Scientist: The target is a cyclic nucleotide-binding domain-containing protein from Variovorax.

Target sequence: MQHPGIEHLQDMALFGGVSAEALALLLEGARTLERPAGGFFLREGDVSGGLYLLLDGAVAVRRRWGDREILLRRLQAGDCFGEMMPLDLNPRSATVQATAPSTALEIGAEQMLRLFEQGPREFALIQMNIARELSRRLRRVYAQLFGVTSDADRALVERILQRESD

Starting minibinder: DDDDDDDDIDKKIKKLQKKIGKLLKKLFKLNDDLIVDVKSDDPDSEDKFEEAESLVSDIFNTFEDLFFVLKLR

Co-folded model of the target and the binder:
Amino acid sequence: MQHPGIEHLQDMALFGGVSAEALALLLEGARTLERPAGGFFLREGDVSGGLYLLLDGAVAVRRRWGDREILLRRLQAGDCFGEMMPLDLNPRSATVQATAPSTALEIGAEQMLRLFEQGPREFALIQMNIARELSRRLRRVYAQLFGVTSDADRALVERILQRESD
Amino acid sequence: DDDDDDDDIDKKIKKLQKKIGKLLKKLFKLNDDLIVDVKSDDPDSEDKFEEAESLVSDIFNTFEDLFFVLKLR
């Protein structure tokens, strides 16, 4: 009984439009991970698979650049991280560290391949939801580069980000 | 007649979903690379934004094709 209810998951952006039946198929064998504040879900360079959905808590995503670490983004419940299409194994390009006690649902290659094979329409919906998330991330980078140098611009960017999260 | 259409439809669905997967992987990497460029003041970011916009367009056009083909099943 470690999975949240199907209805709660259907409200999350990753699963928008995905039926309860498809979610049950996807989640068979999926597991939930817990980390205290300061714990690591993923470390840069790890070879592992999985898309993670943050169910509770908060994480920071960072990448090493020279002698520095660059914060890529902060995530909260409802956000996803890790391998966005976990059909291939790749070294992780970023570190994901809990900044508060956190719980994440792990969706691995086995779960995704089962859905790809048995529910191609529902698999396509998840791919579309991932594409929408990546498009929102791109828009946030645009805002950082081309216009956010003041408190007013920052407030505008935050409104845009909250709107897309809805 | 109709059997040929079903085989072609299934092959096309698989091909389109594989294409979308590759494009999403590219966009995911490019988004993170862009954040690094912006925060490190690298001047190459404009070319990457153009590539990212093209990727987004390709992804959603491919989804248009995919959902059309899925409806034919």

Each effect reflects how a modelled interface is rated, so structures and outcomes alike are computed, not measured.

What happens with Asp32→His and Lys39→Phe in the binder?

Colleague: Predicted affinity falls sharply. Originally, Asp32 rests against target Leu72, while Lys39 touches target Ile70 and hydrogen-bonds to the Leu71 backbone. The variant cannot be placed reliably, so its contacts offer no explanation. The starting design remains the current lead.

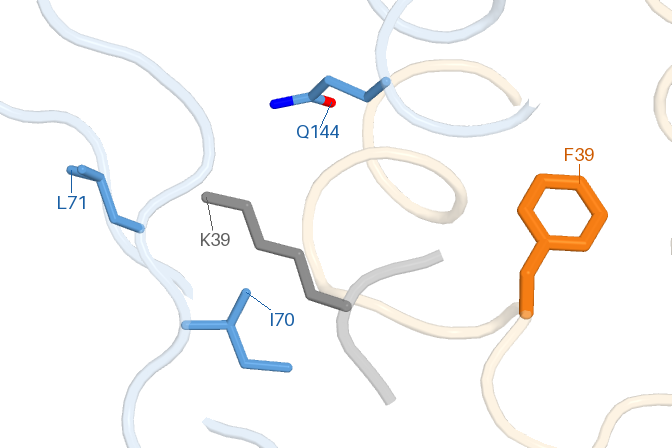
Lys39→Phe near target Ile70 and Leu71, with the variant overlaid on the earlier pose, the old side chain gray, the new one orange and target residues blue. Only one of the repeated predictions is pictured each time, with dashes for its possible hydrogen bonds; the text goes by what most predictions agree on, which may be fewer bonds.

Scientist: What about Phe63→Asn?

Colleague: That is expected to be a much weaker binder. Phe63, on the binder's second helix, lies against target Gln127 and Met128. No dependable pose emerges with asparagine, which is probably too small and polar to replace the ring.

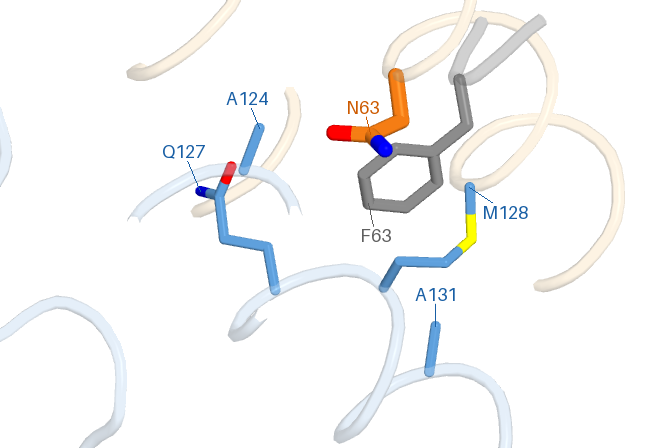
Phe63→Asn beside target Gln127 and Met128.

Scientist: And Phe49→Tyr with Phe67→Ile?

Colleague: The pair scores far below the current lead. Tyr49 keeps target Leu138, Tyr142 and Leu145 but loses Val141 and Phe146. Phe67 covers target Ala124 and Met128, whereas Ile67 makes no lasting contact. Either loss could matter.

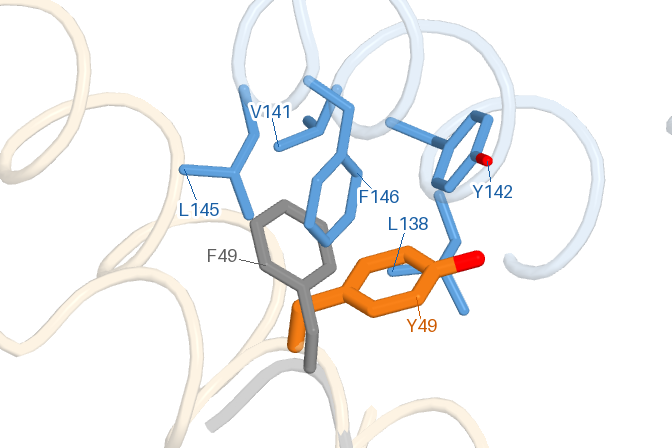
Phe49→Tyr among target Leu138, Val141, Tyr142, Leu145 and Phe146.

Scientist: How does Lys25→Asn fare?

Colleague: Predicted affinity rises, and this variant becomes the current lead. On the binder's first helix, lysine's hydrogen bond to target Asn90 gives way to one from asparagine to the target's Met85 backbone. A short amide may suit this loop because it gives up less freedom on binding than a long lysine.

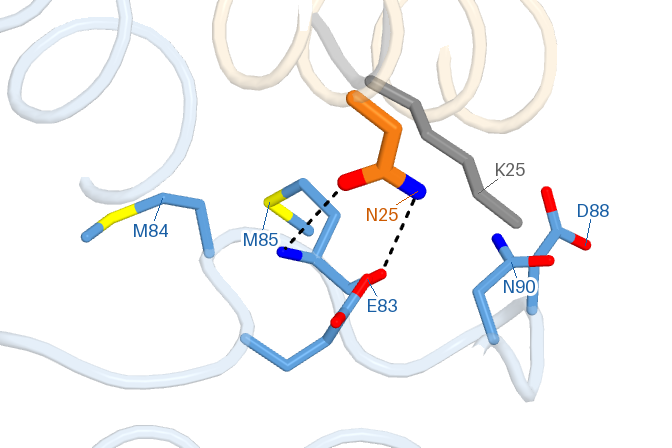
Lys25→Asn beside target Met85, Asp88 and Asn90.

Scientist: What do Leu34→Ile and Val38→Ser do?

Colleague: They are predicted to diminish binding greatly. In the current lead, Leu34 grazes target Leu138 and Val141, and Val38 meets target Leu145. The variant docks differently, with Ile34 against target Phe116 and Phe123, and Ser38 against target Pro120. Losing valine's nonpolar surface may undermine the original arrangement, though the edits aren't separated.

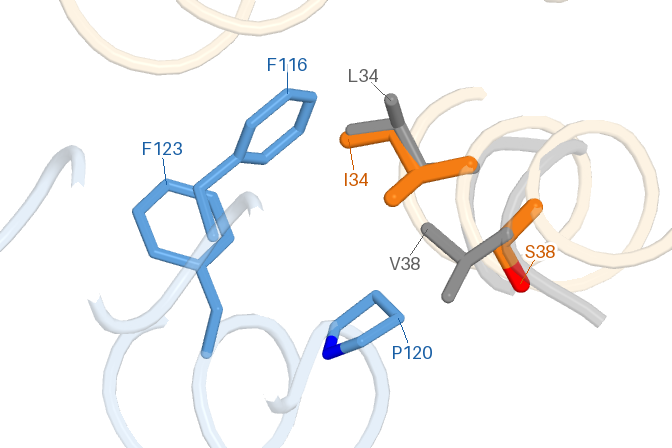
Leu34→Ile and Val38→Ser near target Phe116, Pro120 and Phe123, with the old binder overlaid on the new pose.

Scientist: And Glu53→Lys?

Colleague: Predicted affinity drops steeply. Glutamate only brushes target Tyr142, and lysine only brushes target Leu138. Elsewhere, binder Asp32 gains a salt bridge to target Arg63, while contacts with target Phe116 and Val141 are lost. The charge reversal may matter, but the local contacts don't explain so large an effect.

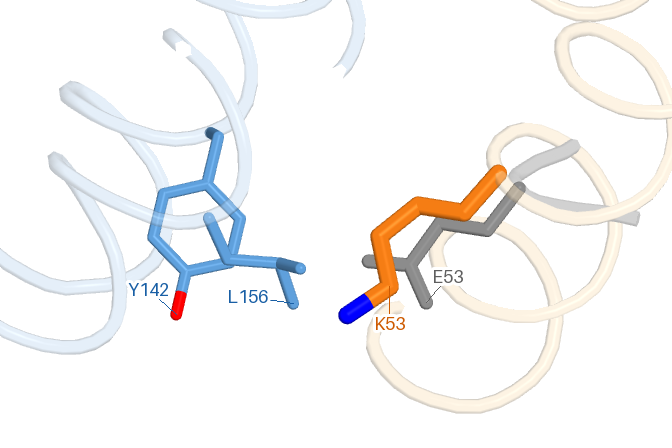
Glu53→Lys with target Tyr142 and Leu156.

Scientist: What comes of Phe67→Met?

Colleague: It scores far below the current lead. Methionine leaves target Ala124 and Met128 and scarcely reaches Arg121, although binder Phe63 picks up Ala124. Isoleucine also loses this patch, suggesting that it takes a broad ring to cover it.

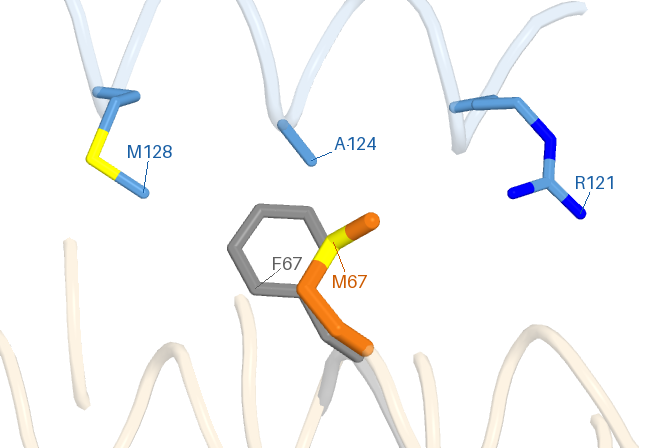
Phe67→Met near target Arg121, Ala124 and Met128.

Scientist: How about Gln17→Asn with Ser40→Leu?

Colleague: Together they are predicted to boost binding, and both enter the current lead. Asn17 retains glutamine's contacts with target Phe116, Pro120 and Gln127, adding Phe123 and a side-chain hydrogen bond to Gln127. Leu40 spans target Trp65 and Ile70, where serine meets only Trp65. Binder Lys14 also gains a salt bridge to target Glu117. Closer polar pairing, wider nonpolar cover or both could account for the gain.

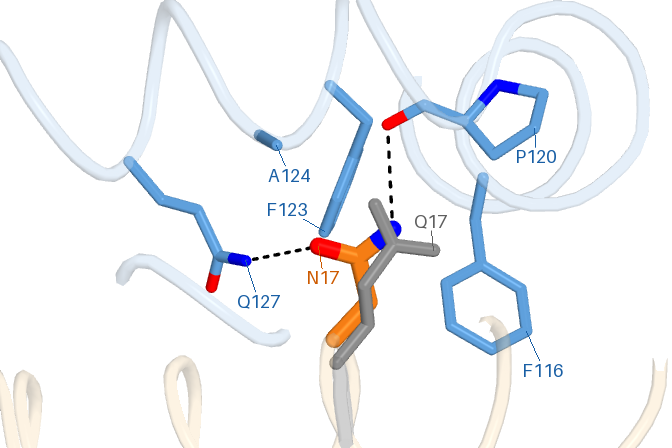
Gln17→Asn among target Phe116, Pro120, Phe123 and Gln127.

Scientist: What follows from Leu24→His and Asp33→Trp?

Colleague: A much weaker binder is expected. Leu24 nestles among target Met84, Gln127, Ile130 and Ala131. Histidine instead meets target Met85, Ile130 and Leu134 and hydrogen-bonds to the Glu83 backbone. Trp33 touches target Arg63 but forfeits aspartate's salt bridge to it. Both the lost charge pair and a polar ring in greasy surroundings are plausible costs.

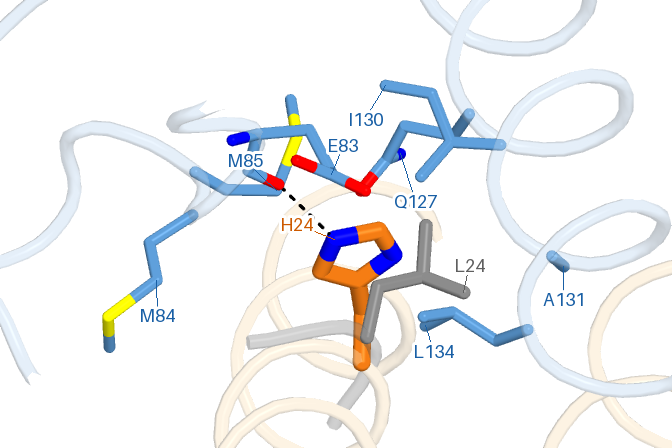
Leu24→His among target Glu83, Met84, Met85, Ile130 and Leu134.

Scientist: And Ala52→Phe?

Colleague: There is a large fall in predicted affinity. Both side chains touch target Leu138, and binder Phe49 even gains target Phe146. The contacts leave this unexplained, though the ring may crowd a space suited to a methyl group.

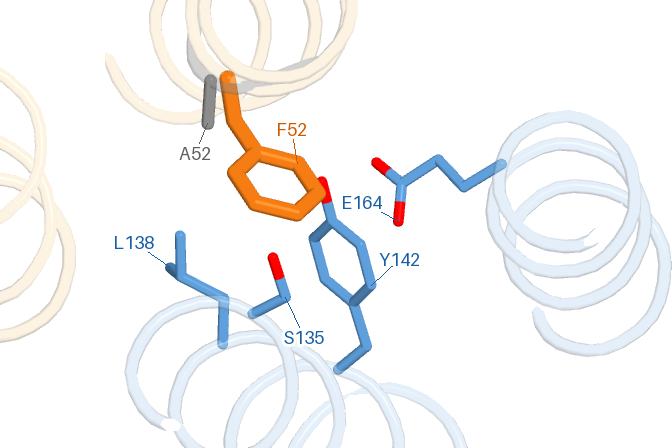
Ala52→Phe near target Ser135, Leu138 and Tyr142.

Scientist: What about Leu27→Lys with Ser57→Ala?

Colleague: That variant scores far below the current lead. Position 27 still touches target Leu134, position 57 has no stable target partner either way, and binder Lys14 loses its salt bridge to target Glu117. A charge against leucine could be costly, but an indirect effect of Ala57 can't be excluded.

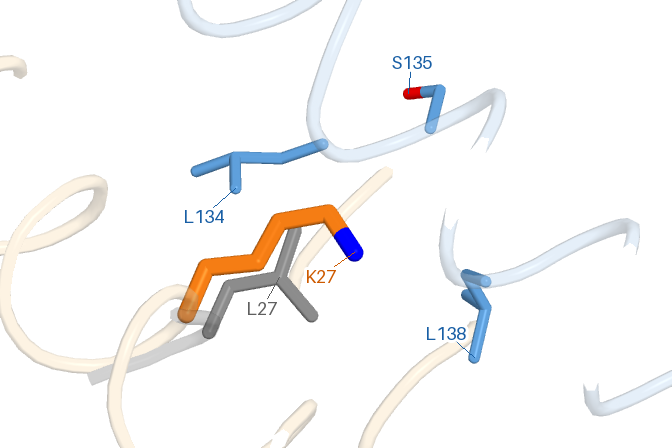
Leu27→Lys beside target Leu134, Ser135 and Leu138.

Scientist: How do Asn17→Gln and Gly21→Asn fare?

Colleague: Predicted affinity falls. Gln17 gives up target Phe123 and the side-chain hydrogen bond to Gln127. Asn21 reaches target Met85 and Leu87 but loses glycine's backbone hydrogen bond to that same Gln127. The thinner network around this glutamine may outweigh the new packing.

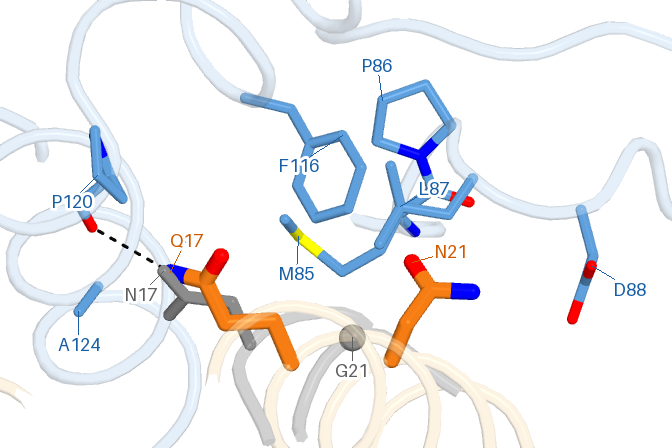
Asn17→Gln and Gly21→Asn near target Met85, Leu87, Phe116 and Pro120.

Scientist: And Phe49→Tyr with Leu70→Phe?

Colleague: This is expected to be a stronger binder, and it becomes the current lead. Leu70 touches only target Arg121, while the broader Phe70 also covers target Pro120 and Ala124. Tyr49 keeps target Leu138, Tyr142 and Leu145 but loses Val141. The added packing at 70 may drive the gain, though neither edit is isolated. Tyrosine's acceptance here suggests that Ile67 is the trouble in the earlier pairing.

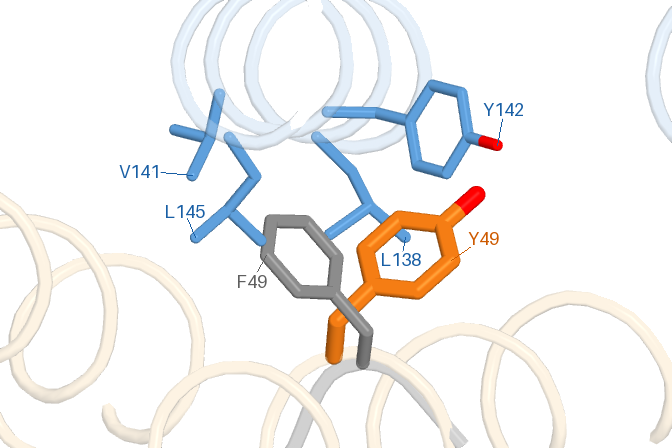
Phe49→Tyr beside target Leu138, Val141, Tyr142 and Leu145.

Scientist: What does Phe28→Asn do?

Colleague: Predicted affinity hardly moves, so Phe28 stays. Asparagine keeps target Leu134 and trades Glu83 for Met84, while binder Asn25 gains a hydrogen bond to target Glu83. This partly polar spot seems to accept either a ring or an amide.

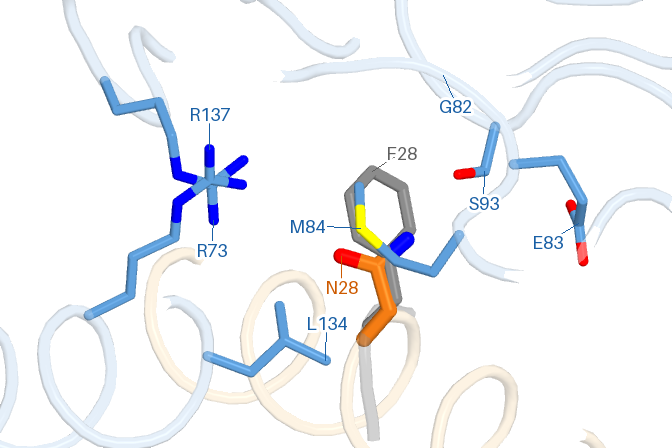
Phe28→Asn near target Glu83, Met84 and Leu134.

Scientist: How about Gly21→Ala with Ile35→Thr?

Colleague: They score about level with the current lead and aren't kept. Ala21 preserves the backbone hydrogen bond to target Gln127 and adds contact with Leu87, so a methyl group apparently fits. Thr35 holds target Leu72 but lets go of Val141, which binder Val38 picks up.

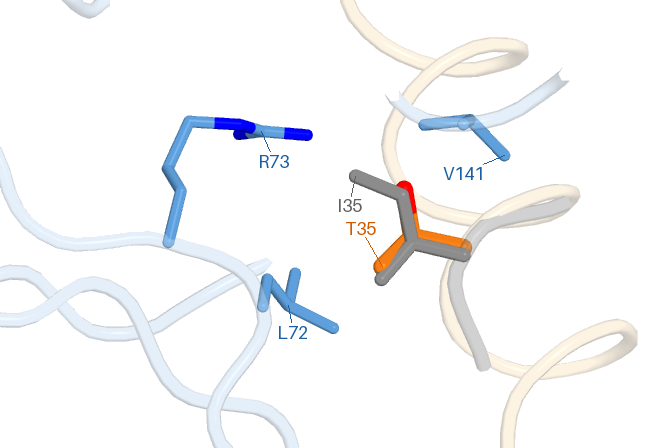
Ile35→Thr with target Leu72, Arg73 and Val141.

Scientist: And Ile35→Thr alone?

Colleague: Predicted binding is essentially unchanged, and Ile35 stays. Threonine again keeps target Leu72 and loses Val141, suggesting that the latter contact is dispensable. It also implies that Ala21 is close to neutral.

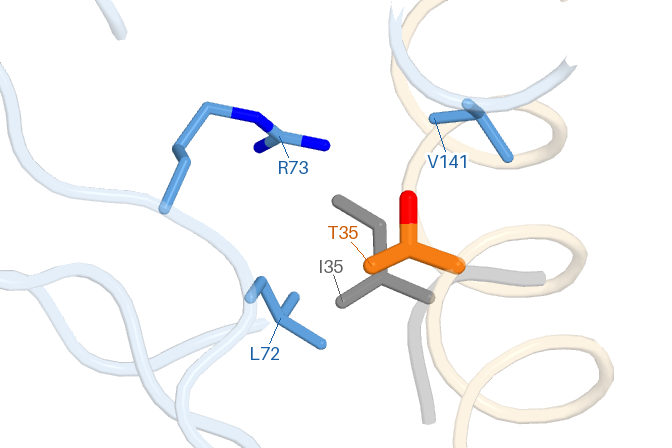
Ile35→Thr beside target Leu72, Arg73 and Val141.

Scientist: What if Phe28→Asn and Ile35→Thr are combined?

Colleague: Predicted affinity holds steady, and the current lead stands. Asn28 meets target Met84 and Leu134 and hydrogen-bonds to the Gly82 backbone, while Thr35 keeps only target Leu72. New polar contacts may offset the lost nonpolar surface.

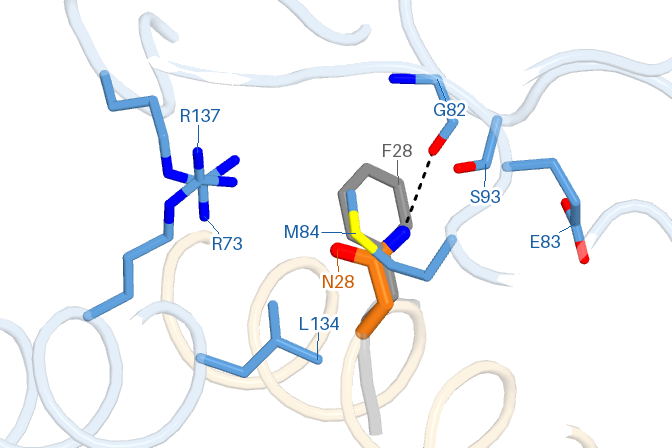
Phe28→Asn among target Gly82, Met84 and Leu134.

Scientist: What happens with Leu24→Val and Leu40→Trp?

Colleague: They are predicted to diminish binding. Leu24 sits against target Met85, Gln127, Ile130 and Ala131, but the shorter valine only skims that region. Trp40 keeps target Trp65 and Ile70 and adds Arg68. Underfilling at 24 is a likely cause, although tryptophan could contribute.

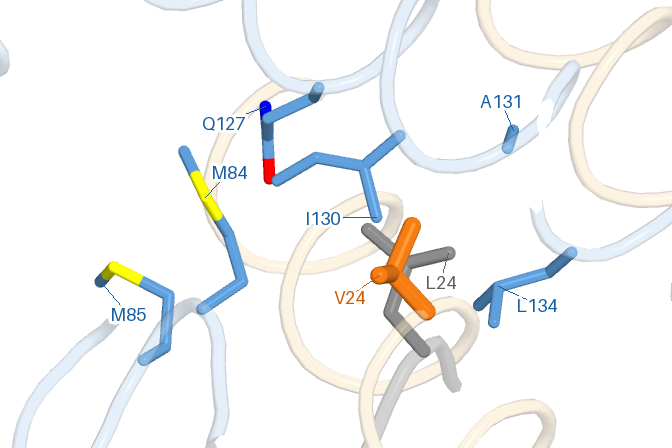
Leu24→Val among target Met85, Gln127, Ile130 and Ala131.

Scientist: And Asp3→Glu with Lys39→Phe?

Colleague: The variant scores about the same as the current lead, so neither edit is kept. Position 3, in a binder loop, has no persistent target contact either way. Phe39 exchanges lysine's hydrogen bond to the target's Leu71 backbone for contact with Ile70, which binder Leu40 loses. This tolerance points to Asp32→His as the problem in the first variant, though the surrounding sequence now differs.

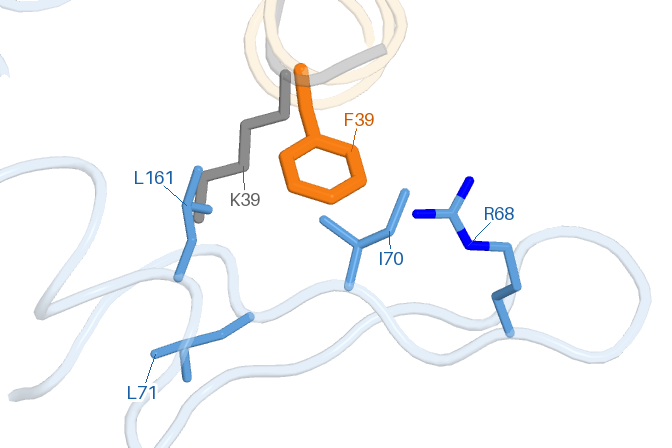
Lys39→Phe near target Arg68, Ile70 and Leu71.

Scientist: Which design comes out best overall?

Colleague: The current lead, carrying Gln17→Asn, Lys25→Asn, Ser40→Leu, Phe49→Tyr and Leu70→Phe. Its predicted affinity is far above the starting design's, and its interface is modelled with confidence.

Final sequence: DDDDDDDDIDKKIKKLNKKIGKLLNKLFKLNDDLIVDVKLDDPDSEDKYEEAESLVSDIFNTFEDLFFVFKLR

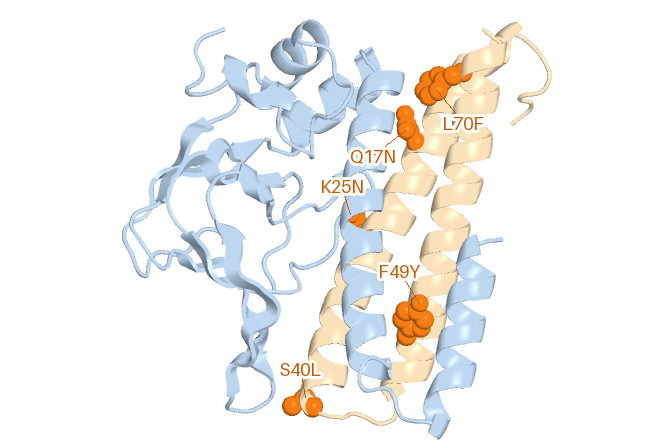
The final complex, with the target pale blue, the binder pale orange and side chains that differ from the start as orange spheres.

Scientist: So what does this target want from a binder?

Colleague: The predictions favor a largely nonpolar face against the target's helical stretch from Phe116 to Phe146. On the binder, that means aromatic rings at 63 and 67 over target Met128, a ring at 49 and a small residue at 52. Paired edits also point to phenylalanine at 70, leucines at 24, 27 and 34, and valine at 38.

Short amides are favored at binder position 25, bonding to the target's loop backbone, and probably at 17, bonding to target Gln127 alongside glycine or alanine at 21. Against the target's strands, the favored design places Asp32 and Asp33 opposite target Arg73 and Arg63, and Leu40 over target Trp65 and Ile70. Binder positions 28, 35 and 39 appear more forgiving.

The predictions argue against removing the rings at 63 or 67, adding bulk at 52 or placing lysine at 53. Less certainly, they also disfavor shrinking 24, enlarging 21 beyond alanine, replacing the aspartates at 32 and 33, and putting polar side chains at 24, 27 or 38.